Client: The target is bacterial 3-isopropylmalate dehydratase: MRDIAVDAVFVGSCTNGRIEDLRVVADILRGRKVAEGVQMLVVPGSMRVRAQAESEGLGQIFTAAGAQWRQAGCSMCLGMNPDQLSPGQRCASTSNRNFEGRQGKGGRTHLVSPAVAAATAVRGKLSSPADLNS

The starting nanobody, numbered sequentially along its chain, is: AVQLQASGGGFVQPGGSLRLSCAASGFHMMMGANGWFRQAPGKEREFVSYIFIDTHRQYYEDSVKGRFTISRDNSKNTVYLQMNSLRAEDTATYYCAAYDSLSSRSPTYQYWGQGTQVTVSS

The two are predicted to dock like this:
């Protein structure tokens, strides 16, 4: 497996921040920590999804792991979104803009499923959930 | 060599159905997605659907939601597009694509099939 280190992990957006996605991420993060030097942002898809995630204790799991648990729809607000990478930074993102075939700039964003995003945040490099079970 | 082979296109009347297949060879993707795109003559290529390889979570462009279903058989390294309730505006060349999350290239699909023609006409 190639060792591709990342500086940031982004989970969410209007379409990839559904409750099912957040549950997958929380299951992987439970009892684990985001790697040192990695900034992880988790954004629910709507205020309703955020409320459901809170009622299920998912927000507490995200923050206990060291991720930033954000308000709905605010993935671009505070400089931690994939569109605002500094030169030389690399990220893993669940953003579906590029999965829809738009030509993107920069080869430093790696598009991943929510499960891969969470595993990557824990290891600090592109990883699958299976890479965590050793 | 990496190859994506799309098939299953054809001529069909409005309201009909077709099932497209896209078999991949020459690589194993551990992380990523397969997608379907289409292009009608004189128009830009447009997104149809994609599916994550690991979770099989699916996404659809609004105009096809409820009519098209993407699926994947990991054992056959093949992705499918079931197209129901076809309309004349679905006429296009349909392309399958693959995105490998481990690629260091631009964050867009790295591999494309040759396309298969779908023609919906009365």
């Amino acid at each position: 497996m190639r060792d591709i280190a990342v500086d940031a992990v982004f989970v969410g957006s209007c379409t990839n921040g559904r409750i099912e996605d957040l549950r997958v991420v929380a299951d992987i993060l439970r009892g684990r920590k985001v790697a040192e030097g990695v900034q992880m942002l988790v954004v629910p898809g709507s205020m309703r999804v955020r409320a459901q995630a809170e009622s299920e204790g998912l927000g507490q799991i995200f923050t206990a792991a060291g991720a930033q648990w954000r308000q709905a729809g605010c993935s671009m607000c505070l400089g931690m979104n994939p569109d605002q990478l500094s030169p030389g930074q690399r990220c893993a993102s669940t953003s579906n803009r590029n999965f829809e075939g738009r030509q993107g700039k920069g080869g430093r964003t790696h598009l991943v499923s929510p499960a891969v995003a969470a595993a990557t945040a824990v290891r600090g490099k592109l990883s699958s959930p299976a890479d965590l079970n050793s | 060599a990496v190859q994506l082979q799309a098939s299953g296109g054809g001529f069909v009347q409005p309201g009909g159905s077709l099932r497209l297949s896209c078999a991949a060879s020459g690589f194993h993707m551990m992380m990523g997605a397969n997608g379907w795109f289409r292009q009608a003559p004189g128009k830009e290529r447009e997104f149809v659907s994609y599916i994550f390889i690991d979770t099989h979570r699916q996404y659809y462009e609004d105009s096809v939601k409820g009519r098209f279903t993407i699926s994947r058989d990991n054992s056959k390294n093949t992705v499918y597009l079931q197209m129901n309730s076809l309309r004349a505006e679905d006429t296009a060349t349909y392309y399958c694509a693959a995105y490998d999350s481990l690629s260091s290239r631009s964050p867009t699909y790295q591999y494309w099939g040759q396309g298969t023609q779908v023609t919906v006409s009365s």

Consultant: All structures and binding effects described here are computed predictions, not laboratory measurements.

Client: What does asparagine in place of the binder's Thr108 do? This CDR3 threonine only grazes the target's Gly101 and Gln103.

Consultant: It is predicted to be harmless but no real help, so the starting design remains the baseline. Asparagine rests against target Gln103 and hydrogen bonds to the backbone of Gly104, perhaps just replacing similar bonds to water.

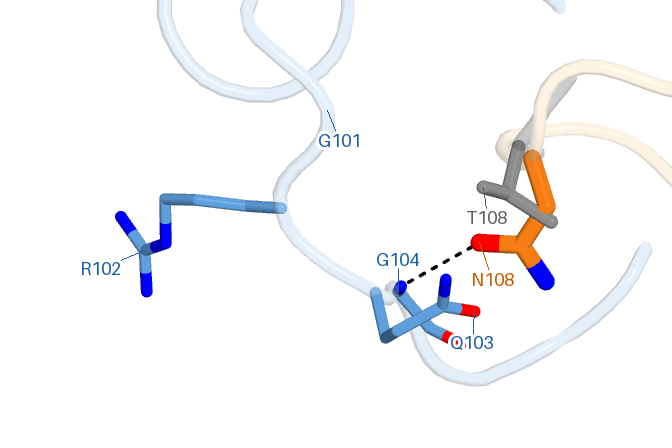
Asparagine (orange) in place of Thr108 (gray), with target Gly101, Gln103 and Gly104 in blue. These views use one predicted model apiece and draw its polar contacts as dashes; the text goes by what most predictions agree on, which may be fewer bonds.

Client: And aspartate in place of Tyr59, in CDR2? The tyrosine lies against target Asn16 and hydrogen bonds to it.

Consultant: Predicted affinity increases, and this mutant becomes the baseline. Aspartate only brushes target Thr15 and Asn16, while the binder's Arg57 picks up a hydrogen bond to Asn16. The negative charge may help position Arg57, or suit the target's nearby Arg18.

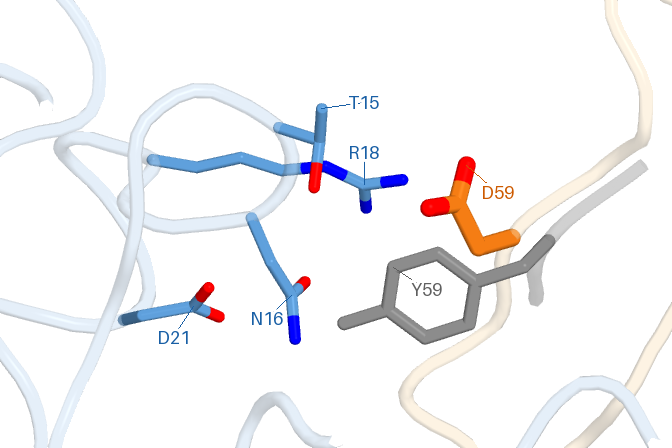
Aspartate in place of Tyr59, with target Thr15, Asn16, Arg18 and Asp21.

Client: In CDR3, Tyr109 leans on target Phe99 and hydrogen bonds to its backbone. What about lysine in place of Tyr109?

Consultant: That is predicted to be very damaging, so tyrosine stays. The mutant cannot be placed reliably on the target. A flexible, charged chain is probably a poor substitute for a ring beside phenylalanine.

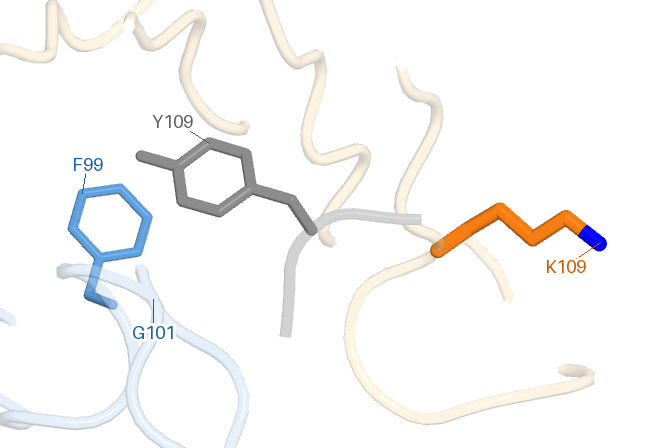
Lysine in place of Tyr109, overlaid on the baseline pose, with target Phe99 and Gly101.

Client: How does serine in place of Phe52 fare? This CDR2 ring contacts the target's Phe99, Val112 and Ser113.

Consultant: The mutant is predicted to bind far worse and is dropped. No trustworthy binding arrangement emerges, but small, polar serine would presumably leave the ring's space unfilled.

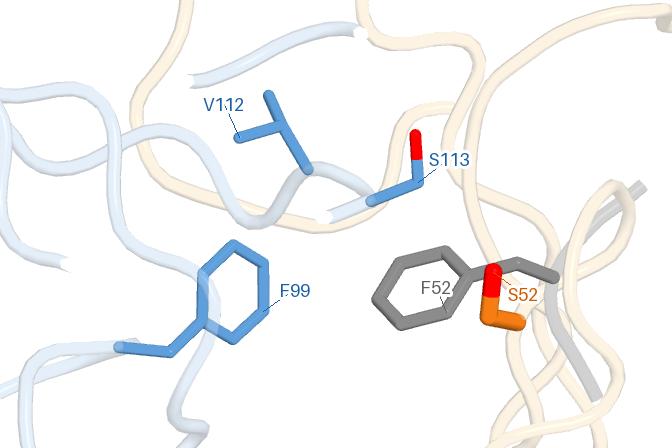
Serine in place of Phe52, with target Phe99, Val112 and Ser113.

Client: What about lysine in place of Phe52, facing those same target residues?

Consultant: Predicted affinity decreases sharply, and Phe52 is kept. Again the bound position is uncertain. Length alone seems insufficient: lysine lacks the flat face, and burying its charge would be costly.

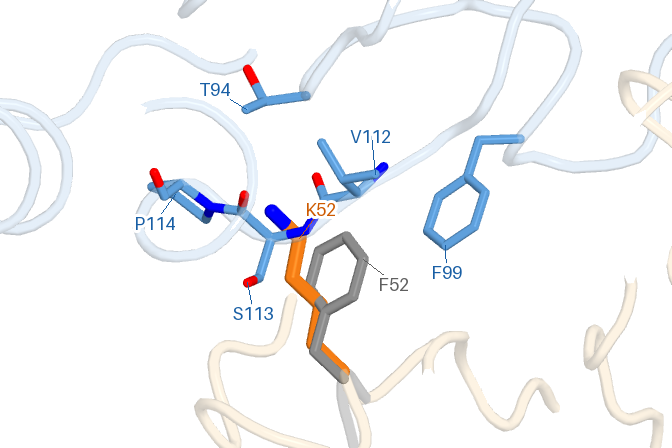
Lysine in place of Phe52, overlaid on the baseline pose, with target Phe99, Val112, Ser113 and Pro114.

Client: Suppose CDR3 takes tryptophan in place of Leu102 and aspartate in place of Ser104. The leucine touches target Met1 and Leu126, while the serine skims Arg90, Gly107 and His110.

Consultant: This is expected to be a stronger binder, and both mutations enter the baseline. Tryptophan keeps leucine's partners, reaches target Val116 and Ser127, and hydrogen bonds through its backbone to Arg2. Aspartate forms a salt bridge with that same arginine. Broader nonpolar coverage and charge pairing could each contribute, but their shares cannot be separated here.

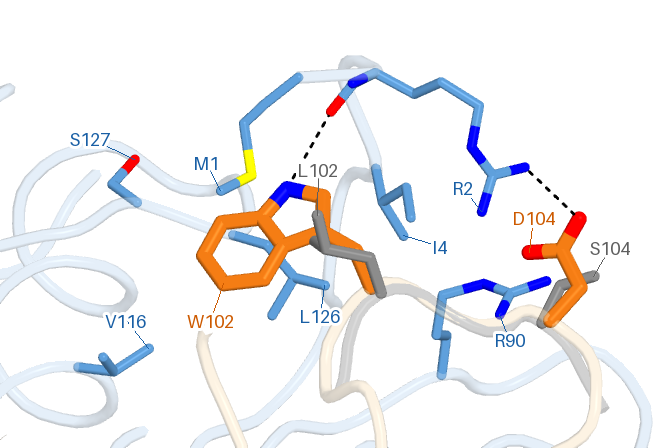
Tryptophan in place of Leu102 and aspartate in place of Ser104, with target Met1, Arg2, Val116, Leu126 and Ser127.

Client: What follows from glutamate in place of Thr55, a CDR2 residue in light contact with target Ser113 and Ala115?

Consultant: It is predicted to be harmful and is not retained. Glutamate finds no lasting partner. The binder's Phe52 trades target Phe99 for Leu111, its Arg57 stops resting on target Arg18, and its Met31 gains target Ser128. An unpaired charge may unsettle the neighboring packing.

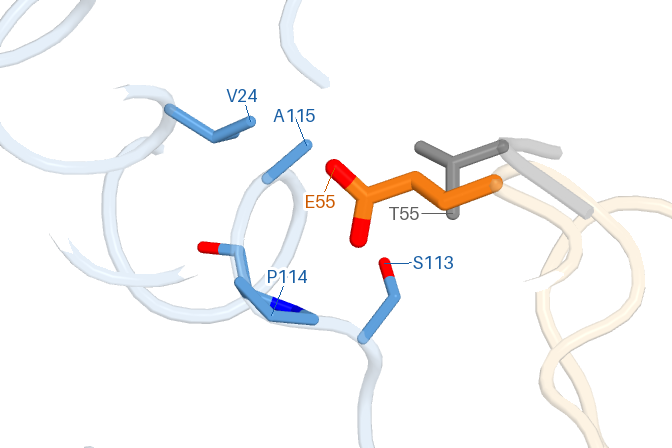
Glutamate in place of Thr55, with target Ser113, Pro114 and Ala115.

Client: And phenylalanine in place of Ser103? This CDR3 serine's backbone hydrogen bonds to target His110.

Consultant: The mutant is expected to be a weaker binder, so serine stays. The bond disappears and the ring hardly meets His110. Although binder Asp104 gains a salt bridge to target Arg90, the binder's Ala33 and Phe52 lose target Phe99, and its Phe37 loses Glu100. The bulk probably displaces the loop, which is how a side chain can disturb a backbone bond.

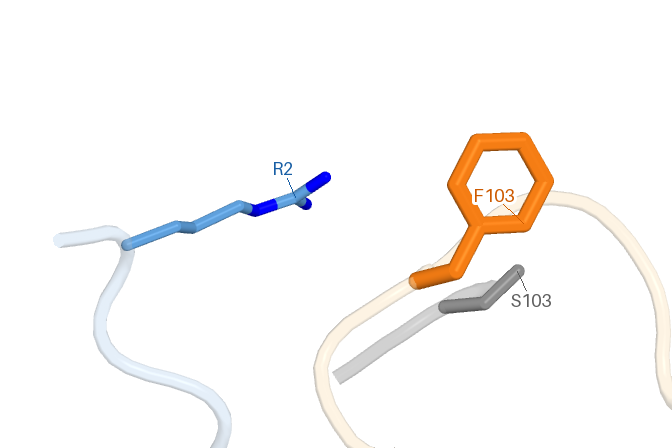
Phenylalanine in place of Ser103, with target Arg2.

Client: What about leucine in place of both Trp102 and Ser103? The tryptophan covers target Met1, Val116, Leu126 and Ser127 and bonds to Arg2, while the serine bonds to His110.

Consultant: Predicted affinity decreases, and the baseline stands. Leu102 retains only target Met1, and Leu103 loses the His110 bond. Binder Met31 gains target Ser127 and Ser128, apparently without making up the difference. Either mutation, or both, could be responsible.

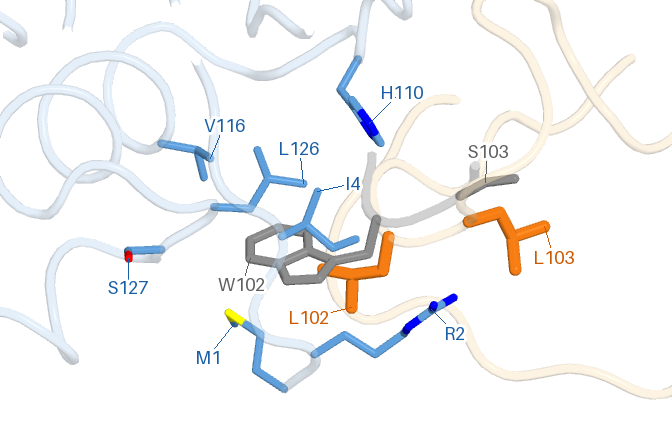
Leucine in place of both Trp102 and Ser103, with target Met1, Arg2, His110, Val116 and Leu126.

Client: The binder's Tyr99, in CDR3, sits against target Phe99 and Leu111 and hydrogen bonds to the Leu111 backbone. What does threonine in place of Tyr99 do?

Consultant: The mutant is predicted to bind much worse and is set aside. There is no dependable complex to inspect. Threonine also carries a hydroxyl, but likely lacks the reach to make that bond or replace the ring's packing.

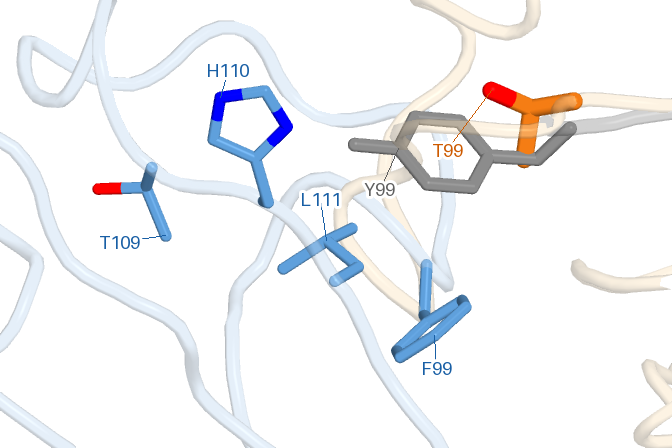
Threonine in place of Tyr99, overlaid on the baseline pose, with target Phe99 and Leu111.

Client: How does lysine in place of Phe52 behave in the current baseline, where the ring touches target Pro114 as well as Phe99, Val112 and Ser113?

Consultant: Once more it is predicted to be severely damaging and is discarded. No convincing binding mode appears, suggesting that the CDR3 mutations cannot compensate for losing this ring.

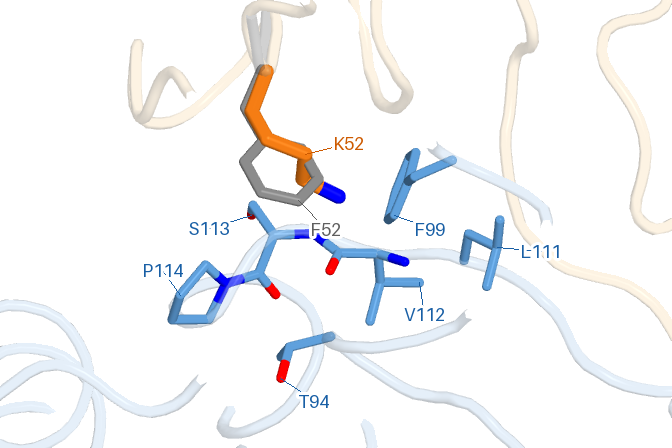
Lysine in place of Phe52, overlaid on the baseline pose, with target Phe99, Leu111, Val112, Ser113 and Pro114.

Client: What about alanine in place of Arg57, in CDR2? The arginine makes a salt bridge with target Asp21, hydrogen bonds to Asn16, and lies against the similarly charged Arg18.

Consultant: The mutation is predicted to be helpful and joins the baseline. Alanine settles against target Pro114, and the nanobody shifts. Its Tyr50 now bonds to the backbone of target Thr94, and its Phe52 gains Thr94 and Leu111. Meanwhile binder Ala33 and Phe52 leave target Phe99, and binder Phe37 leaves Glu100. Relief from charge repulsion and crowding may outweigh the lost salt bridge.

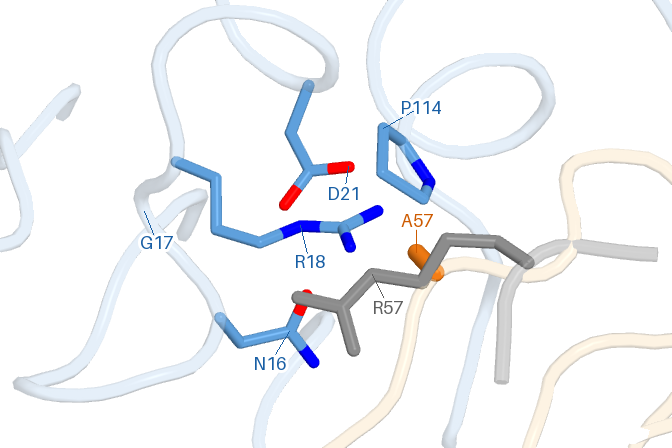
Alanine in place of Arg57, with target Asn16, Arg18, Asp21 and Pro114.

Client: Binder Phe52 now meets target Thr94, Leu111, Val112, Ser113 and Pro114. What happens with proline in place of Phe52?

Consultant: Predicted affinity decreases steeply, so phenylalanine remains. The mutant has no reliable placement. Proline probably cannot cover that surface, and it may also distort the CDR2 backbone.

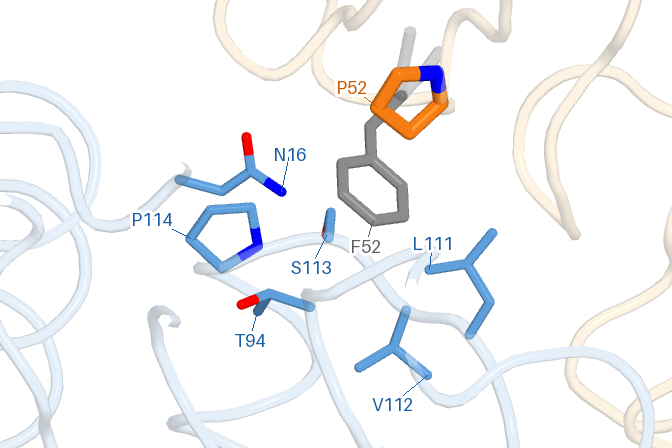
Proline in place of Phe52, with target Thr94, Leu111, Val112, Ser113 and Pro114.

Client: And tyrosine in place of Trp102 with leucine in place of Ser103? Tryptophan still spans target Met1, Val116, Leu126 and Ser127 and bonds to Arg2; serine now only grazes Arg2 and His110.

Consultant: This is expected to be a much weaker binder, and neither mutation is kept. Tyrosine holds only target Leu126, and leucine scarcely reaches His110. Binder Asp104 loses its backbone bond to target Arg108, and binder Ser106 its packing against His110. The smaller ring, the bulkier neighbor or both may loosen the loop.

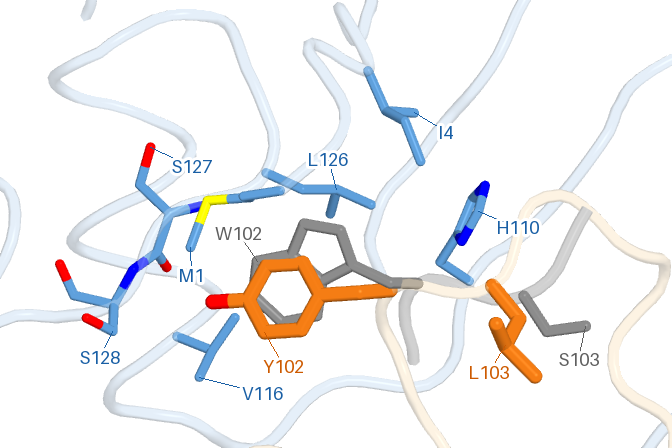
Tyrosine in place of Trp102 and leucine in place of Ser103, with target Met1, His110, Val116 and Leu126.

Client: What of alanine in place of Tyr99 with arginine in place of Ser101? Both CDR3 residues hydrogen bond to the backbone of target Leu111. The tyrosine also presses against Leu111, and the serine's backbone bonds to His110.

Consultant: The pair is predicted to be highly damaging, leaving the baseline unchanged. With no credible complex, the cause is uncertain: alanine removes the ring and hydroxyl, while arginine may be too large for such a close approach.

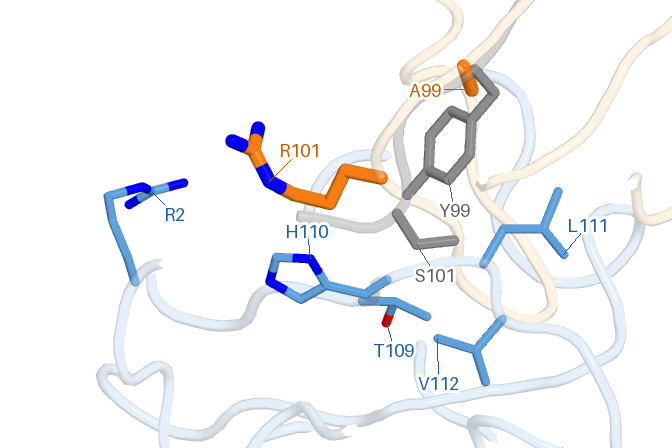
Alanine in place of Tyr99 and arginine in place of Ser101, overlaid on the baseline pose, with target His110 and Leu111.

Client: Which design comes out best overall?

Consultant: The one with aspartate in place of Tyr59, tryptophan in place of Leu102, aspartate in place of Ser104 and alanine in place of Arg57. It is predicted to bind far better than the start, with moderate confidence in the modelled interface.

Its sequence is: AVQLQASGGGFVQPGGSLRLSCAASGFHMMMGANGWFRQAPGKEREFVSYIFIDTHAQDYEDSVKGRFTISRDNSKNTVYLQMNSLRAEDTATYYCAAYDSWSDRSPTYQYWGQGTQVTVSS

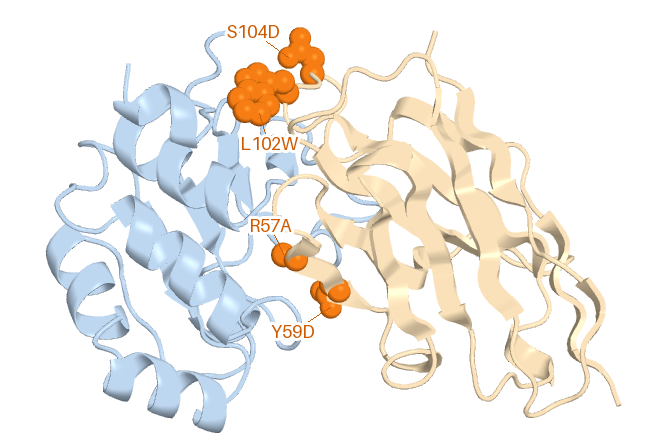
The final complex, with the target pale blue, the binder pale orange and side chains differing from the start as orange spheres.

Client: So what does this target want from a binder?

Consultant: The predictions favor aromatic side chains along the target's stretch from His110 to Pro114: the binder's Phe52 for packing, and Tyr99 for both packing and a hydrogen bond. Small, polar Ser101 bonds to the same stretch, though it is never changed alone. They also favor large Trp102 over target Met1, Val116 and Leu126, in combination with acidic Asp104. Near the target's Asn16 and Arg18, they prefer a small, neutral residue at binder position 57 and aspartate at 59, which ends up hydrogen bonded to target Thr15.

They disfavor bulk at binder position 103, glutamate at 55, and giving up the aromatic rings at 52 and 99. Tyrosine is also strongly preferred to lysine at 109, although it is not among the final design's main contacts.